# Fitting a minibinder to an NmrA family regulator

The target is a bacterial transcriptional regulator of the NmrA family, or possibly one domain of it. Its site comprises an exposed beta strand, the helices around it and several loops. The binder is a 63-residue miniprotein.

Target sequence: MTGSLAMDDLLASTGAAFRALTMPAFMDNMLRQVRSIKEQGLFSDILSAGLRQPTVAARDIAAVAARLLLDPTWSGQEEVPVLGPQDPSADGMAAVMTEVLGLPVRYERIPGDALKNQLTARGVSEAMAQGMLDMMVAADNGLNLGVTRAPRHEIDTPTTFRQWCEEALAPAVRSLA

Starting binder: SKRAVRLKKYFSPEGRPVLSLVVADSAEELRKIFEEADEDTLEIVPVDDEEELRRRVESFLLS

Predicted structure:
Amino acid sequence: MTGSLAMDDLLASTGAAFRALTMPAFMDNMLRQVRSIKEQGLFSDILSAGLRQPTVAARDIAAVAARLLLDPTWSGQEEVPVLGPQDPSADGMAAVMTEVLGLPVRYERIPGDALKNQLTARGVSEAMAQGMLDMMVAADNGLNLGVTRAPRHEIDTPTTFRQWCEEALAPAVRSLA
Amino acid sequence: SKRAVRLKKYFSPEGRPVLSLVVADSAEELRKIFEEADEDTLEIVPVDDEEELRRRVESFLLS
């Protein structure tokens, strides 16, 4: 295995441009819970119910990526944080779902080991699942990830959680057998 | 001269989702940079239609 070649050196030798879009949790991850939302009025995660965290729609990430890929002017290596337009809390998201779906939805906090088991059941390695859990626990304990929201994040990734619920979640709930 | 693009989705060591984008002058140049593609890799032969590119990348992110 060639292992971890230095990306800057490799890209410079080939003329390739490289960007790393870093992202918070996708709104679209909520689709894994659509049956629980419809049948029990419930979605779950490990974060405190009032903790505000960024979230982003996958379609907005795709729009940013497409614009970068079509722009011939950039080169080198850079991280590009993508944040979406808002930092909703889980309780805030439950309220939005309730309004959009017309049924009561609440948030239930679950233990970290339950989330880890769900991740590994979906094929995430034990090590990666633990790393993801540790990051979420740190965020819940006040760790700021160092990315400051800027006006471009609202322009480039404009889909609100409400809009996403209207356009993606509600249709998914309605199409359940 | 048609550009080739490679996208890879993965988690950083800290567990954050990452989508890496690499653009090269050809698919052959991409193969020089990277090992063989896997299920978390998307290679795109040149597309200059922004809407089609958005759809392909979104589908990839959600797959």

All structures and changes in binding described here come from computational modelling, not from measurement. Each candidate carries substitutions in the binder and is compared with the reference, the best design so far.

## The strand edge and helix face

One candidate combines L21V, L53Q and L61E, and the prediction is reduced binding. In the reference, the binder's Leu21 pairs its backbone with target Arg19 and rests against target Leu21, Ala65, Leu68 and Leu69. Valine keeps the pairing but trades target Leu21 for Trp74. On the binder's helix, Gln53 loses target Leu70, while Glu61 loses target Phe26 and gains a hydrogen bond to the Ala62 backbone. New polar contacts, including a salt bridge from binder Glu50 to target Arg67, apparently do not repay the lost hydrophobic packing.

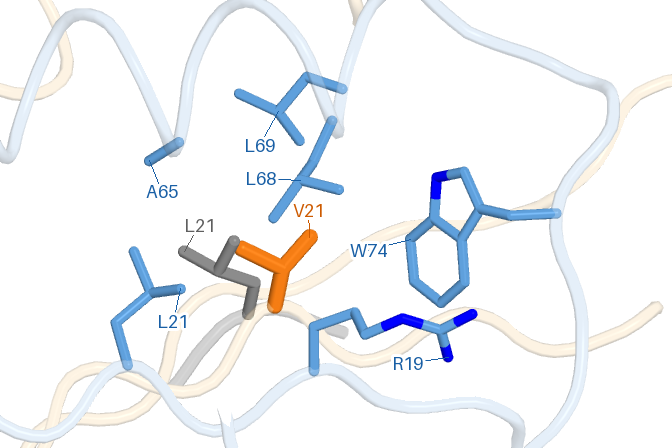
L21V, with the old side chain in gray, the new one in orange, and target Arg19, Leu21, Ala65, Leu68, Leu69 and Trp74 in blue. Throughout, dashed lines are the polar contacts of just the one model drawn; only those that persist from model to model count as bonds in the text.

Consider R16N with F34V. Predicted affinity is about the same, and the reference is retained. The binder's Arg16 lies against target Met135 and Leu145, whereas the shorter asparagine only grazes Met23. Valine at binder position 34 gives up the phenylalanine's contact with target Met7. These contacts seem dispensable here, although a new one between binder Pro17 and target Pro24 may compensate.

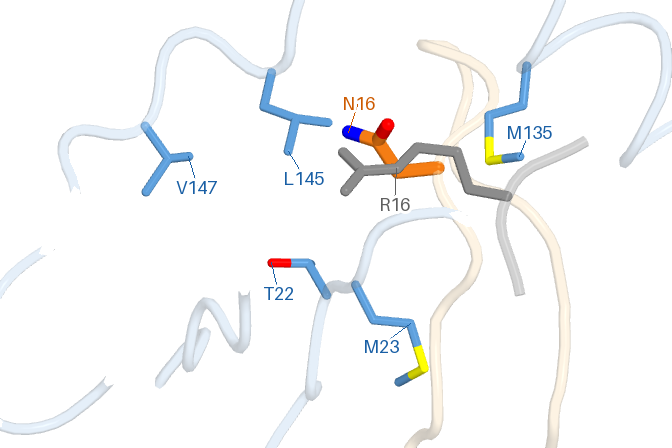
R16N beside target Thr22, Met23, Met135 and Leu145.

With K2P, K8R and V23P, the modelled complex strengthens. Binder position 2 has no lasting target contact before or after. Arg8, unlike the lysine it replaces, reaches the target, hydrogen bonding to Thr2 and lying against Met7. Binder Pro23 keeps the valine's contact with target Trp74 but, having no amide hydrogen, loses the backbone bond to Ala17. The arginine's contacts or the prolines' rigidity could help, but their effects cannot be separated. All three are carried into the new reference.

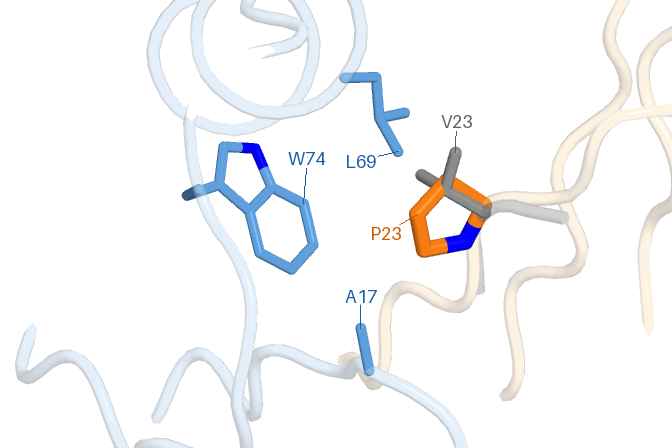
V23P beside target Ala17, Leu69 and Trp74.

## The hairpin and its surroundings

The affinity of the Y10M, E58D candidate is estimated to be far below that of the reference. The binder's Tyr10 touches target Met1, Ser4, Met7 and Asp8, hydrogen bonding to the last. Methionine lacks both ring and hydroxyl, and it ends up against target Met23 as the binder adopts a different pose. The binder's Glu58 lies along target Ala58 and Arg59, but the shorter aspartate only brushes Ala58. Either substitution could unseat the binder.

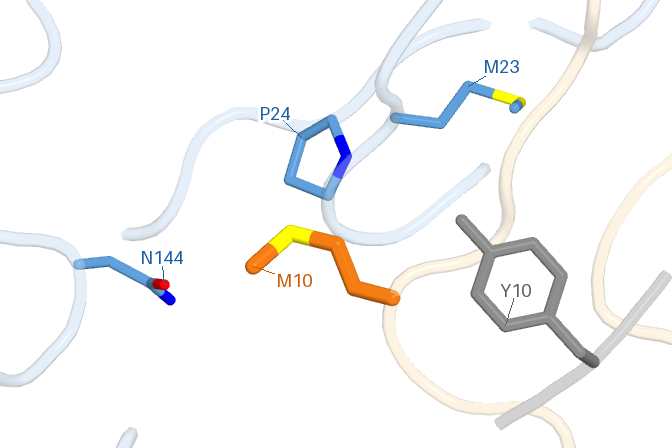
Y10M, with the old binder laid onto the new pose, near target Met23, Pro24 and Asn144.

For S12D with E58Q, the prediction is much weaker binding, again in a different pose. The backbone of binder Ser12 hydrogen bonds to target Ser4, whereas Asp12 makes no stable contact. Binder Gln58 keeps target Arg59 but loses Ala58. Removing the negative charge near target Asp28 might seem helpful, yet the same charge may attract Arg59. Both replacements of Glu58 are consistent with a need for length and charge together, though neither is tested alone.

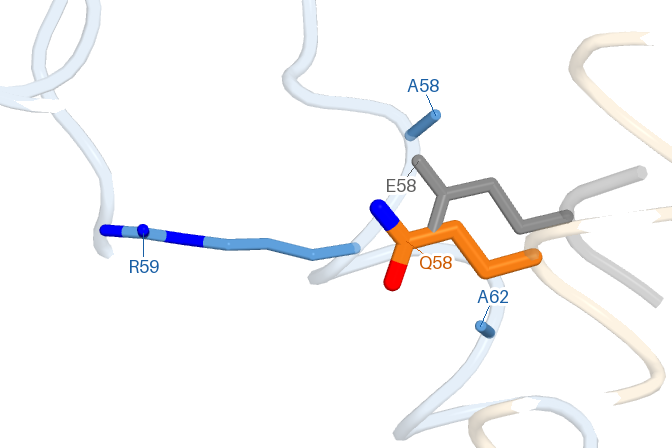
E58Q beside target Ala58, Arg59 and Ala62.

Consider G15V with V18Q. Predicted affinity falls sharply, and the pose shifts. The binder's Gly15, at the hairpin turn, only skims target Met135 and Leu143; valine instead meets Met128. Binder Val18 sits on target Ala20, but the polar glutamine lies against Ser4. Binder Tyr10 also loses its bond to target Asp8. Glycine allows backbone angles that valine disfavors, so strain in the turn is one plausible cause.

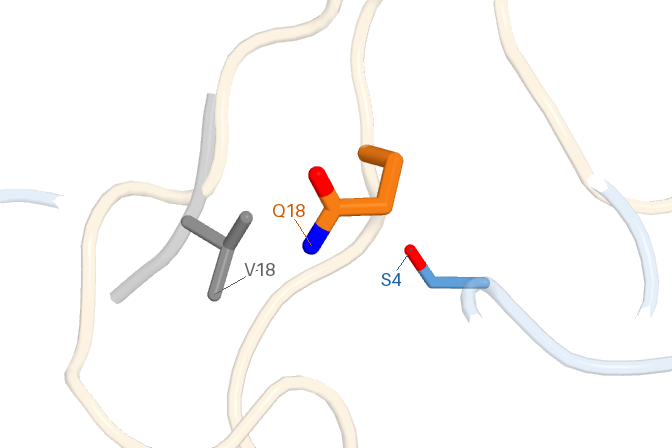
V18Q, with the old binder laid onto the new pose, near target Ser4.

With G15D and I33F, the modelled complex weakens greatly and takes a different pose. Binder Asp15 loses even the glycine's faint contacts. In a binder loop, Ile33 touches target Thr14, and the larger phenylalanine adds Leu10. An extra hydrophobic contact is therefore no guarantee of improvement, and replacing the glycine is again a possible cause.

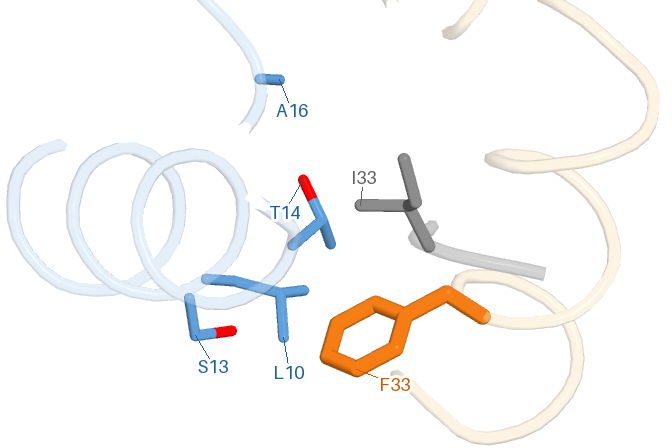
I33F beside target Leu10, Ser13, Thr14 and Ala16.

## The paired strand and flanking loops

The affinity of the R3H, L19Q, V57L candidate is estimated to be much lower than that of the reference, with a different pose. Binder Arg3 only grazes target Leu69, while histidine meets Ala17 and Trp74. The binder's Leu19 both pairs with and rests on target Leu21, and glutamine does neither. Binder Val57 touches target Ala62, whereas leucine also reaches Ala65 and Ala66. Lost strand pairing is a likely cost, and extra bulk against the target helix may be another.

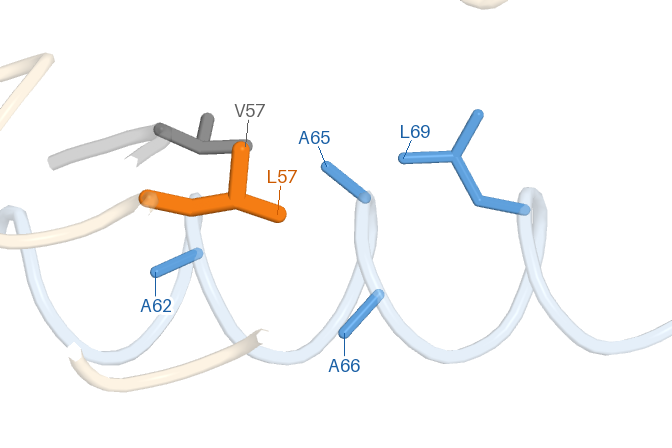
V57L beside target Ala62, Ala65, Ala66 and Leu69.

For A37V with D49S, the prediction is enhanced binding. Both positions lie in binder loops, and neither has a lasting target contact before or after. Elsewhere, binder Leu7 and Pro23 gain target Leu69, binder Ile33 moves from target Thr14 to Ala16, and binder Tyr10 and Phe11 lose contacts with target Ser4. The substitutions may subtly reseat the binder, but direct contacts do not explain the gain. Both are carried into the new reference.

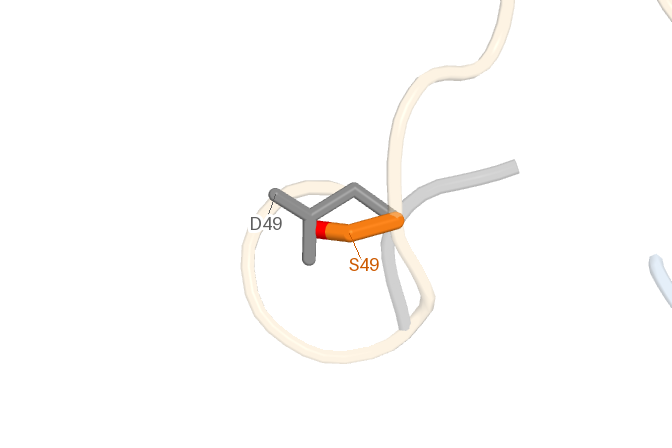
D49S, with no target residue close enough to be drawn.

Consider V5L with V22A. Predicted affinity is greatly lowered. Binder position 5 touches target Leu69 with either side chain. The binder's Val22 rests on target Leu11, but alanine loses that contact and only brushes Ala17 and Phe18. Neighboring binder Pro23 also loses target Leu69. Shrinking position 22 probably leaves a hydrophobic gap, although the larger Leu5 may contribute.

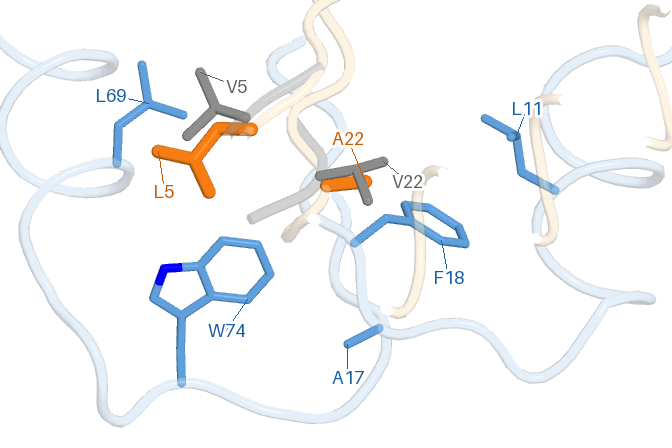
V22A and V5L beside target Leu11, Ala17, Phe18, Leu69 and Trp74.

With G15A and L61F, the modelled complex weakens markedly. Binder Ala15 loses the glycine's slight contact with target Met135. The binder's Leu61 fits among target Phe26, Ile61 and Ala62; phenylalanine keeps the first two but exchanges Ala62 for Met23. Binder Leu7 and Pro23 both lose target Leu69. The ring may fit poorly, and this is also the third replacement of Gly15 to accompany a large predicted loss.

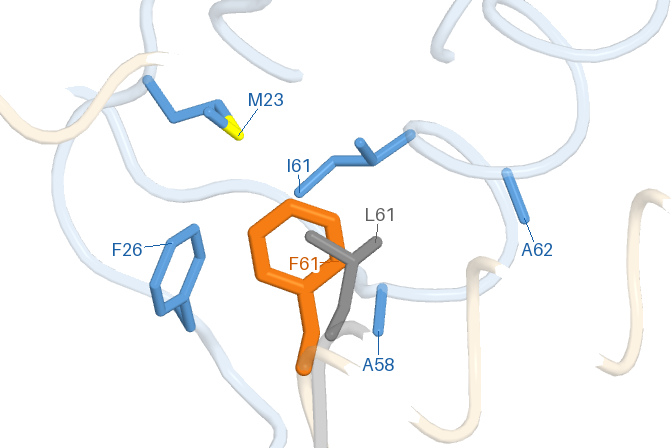
L61F beside target Met23, Phe26, Ile61 and Ala62.

The affinity of the F11M, F34R, E35A candidate is estimated to be far lower than that of the reference, and the pose shifts. The binder's Phe11 spans target Met128, Gly131, Met132 and Met135, while methionine retains only Met135. Binder Arg34 and Ala35 lose their predecessors' contacts with target Leu10 and Leu11, respectively. Aromatic rings sit well against methionines, and the earlier candidate with F34V was tolerated, so losing Phe11 is a reasonable suspect, though unproven.

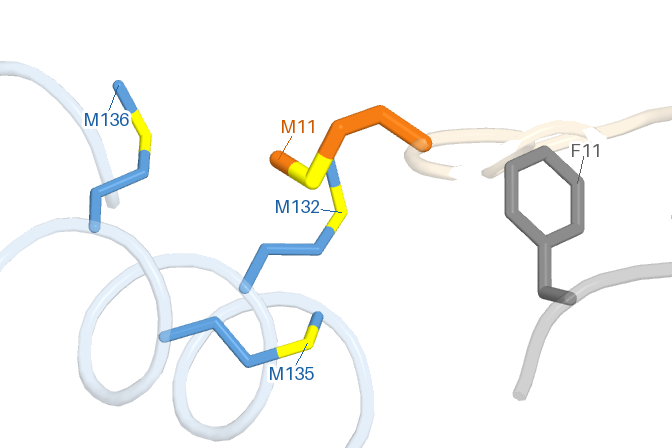
F11M, with the old binder laid onto the new pose, near target Met132, Met135 and Met136.

## Where the binder's sheet and helix meet the target

For L7I with V57F, the prediction is much weaker binding. The binder's Leu7 touches target Leu69, and isoleucine does not. Binder Phe57, like Leu57 earlier, spreads from target Ala62 onto Ala65 and Ala66. Meanwhile, binder Phe11 loses target Met128, Gly131 and Met132. Alanines leave a shallow surface, so a large residue at position 57 may prop the partners apart.

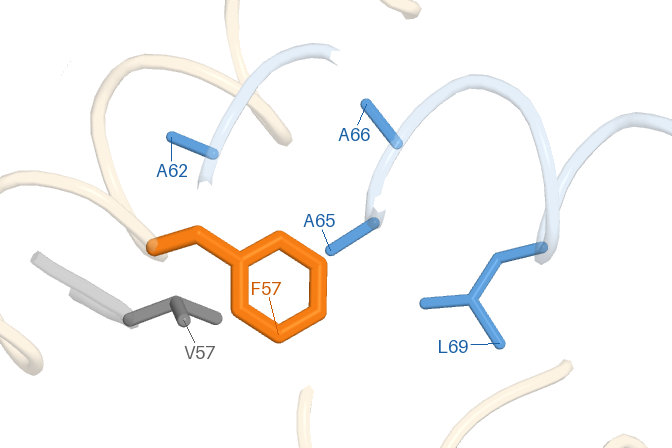
V57F beside target Ala62, Ala65, Ala66 and Leu69.

Consider L19F with E50I. Predicted affinity is lowered. Binder Phe19 preserves the leucine's pairing and packing with target Leu21 and adds Met23. Binder Ile50 keeps the glutamate's contact with target Leu70 and adds Ala66. However, binder Phe11 loses target Gly131 and Met132, and binder Val22 loses target Leu11. The local gains seem to come at the expense of fit elsewhere.

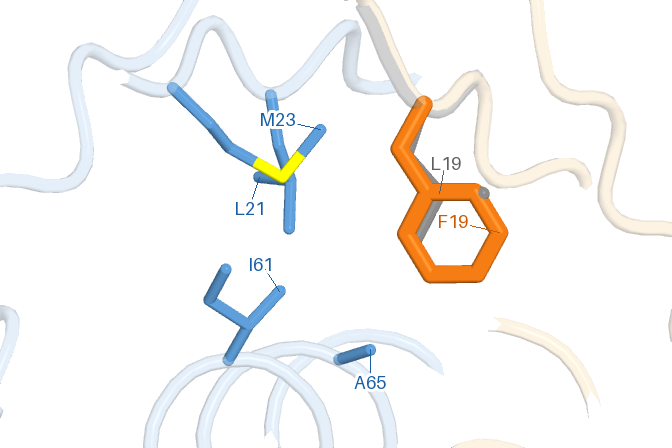
L19F beside target Leu21, Met23, Ile61 and Ala65.

With L21A and L53I, the modelled complex weakens greatly, and the pose shifts. Binder Ala21 keeps its backbone bond to target Arg19 but loses all of the leucine's side-chain packing. Binder Ile53 still touches target Ala66, Leu69 and Leu70, as leucine does. This points to position 21, where valine retains much of the packing and accompanies a smaller loss.

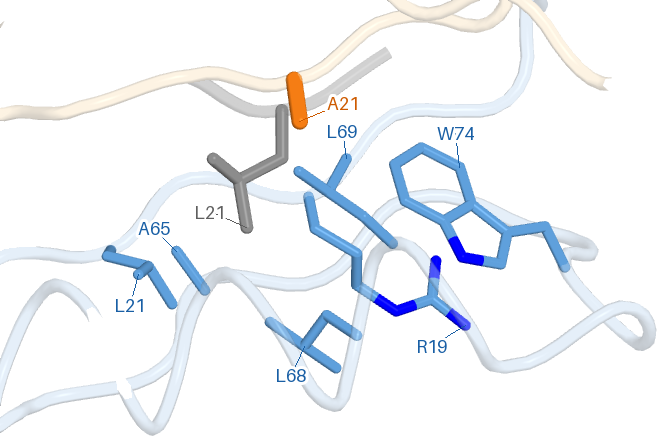
L21A beside target Arg19, Leu21, Ala65, Leu68 and Leu69.

The affinity of the R6L, R16E candidate is estimated to be lower than that of the reference. Binder position 6 makes no stable target contact either way. In this reference, binder Arg16 touches target Thr22 and Leu143 and hydrogen bonds to the Leu143 backbone. Glutamate keeps only Thr22 and cannot donate that bond. Since asparagine was tolerated in an earlier background, the negative charge may matter more than the loss of arginine itself.

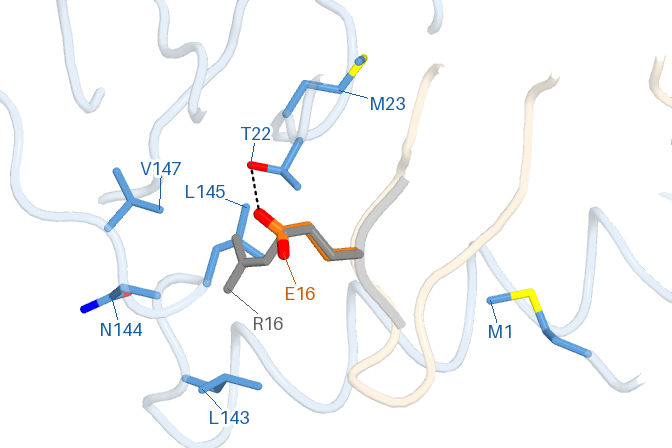
R16E beside target Thr22, Met23 and Leu143.

## The interface as a whole

The best design carries K2P, K8R, V23P, A37V and D49S. It is predicted to bind far better than the starting binder, with a confidently modelled interface.

Final binder: SPRAVRLRKYFSPEGRPVLSLVPADSAEELRKIFEEVDEDTLEIVPVDSEEELRRRVESFLLS

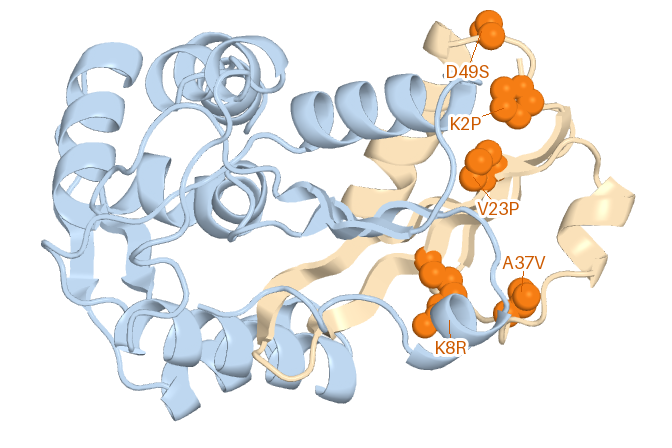
The final complex, with the target in pale blue, the binder in pale orange, and side chains that differ from the start as orange spheres.

Because the substitutions come in groups, preferences at single positions remain inferences. The predictions favor a binder strand whose Pro17, Leu19 and Leu21 pair with target Met23, Leu21 and Arg19. Binder position 21 appears to need a full-sized leucine against target Ala65, Leu68 and Leu69, with Val22 covering target Leu11. On the target's helix, they favor binder Leu53 and Leu61 flanking a compact Val57, with Glu58 beside target Arg59. Around the hairpin, they favor Tyr10 bonded to target Asp8, an aromatic Phe11 on the target's methionine patch, and glycine at position 15.

The predictions disfavor shrinking the hydrophobic anchors or making them polar, adding bulk at binder positions 19, 57 and 61, and placing a negative charge at 16. They favor preserving this central fit while varying its edges and nearby loops.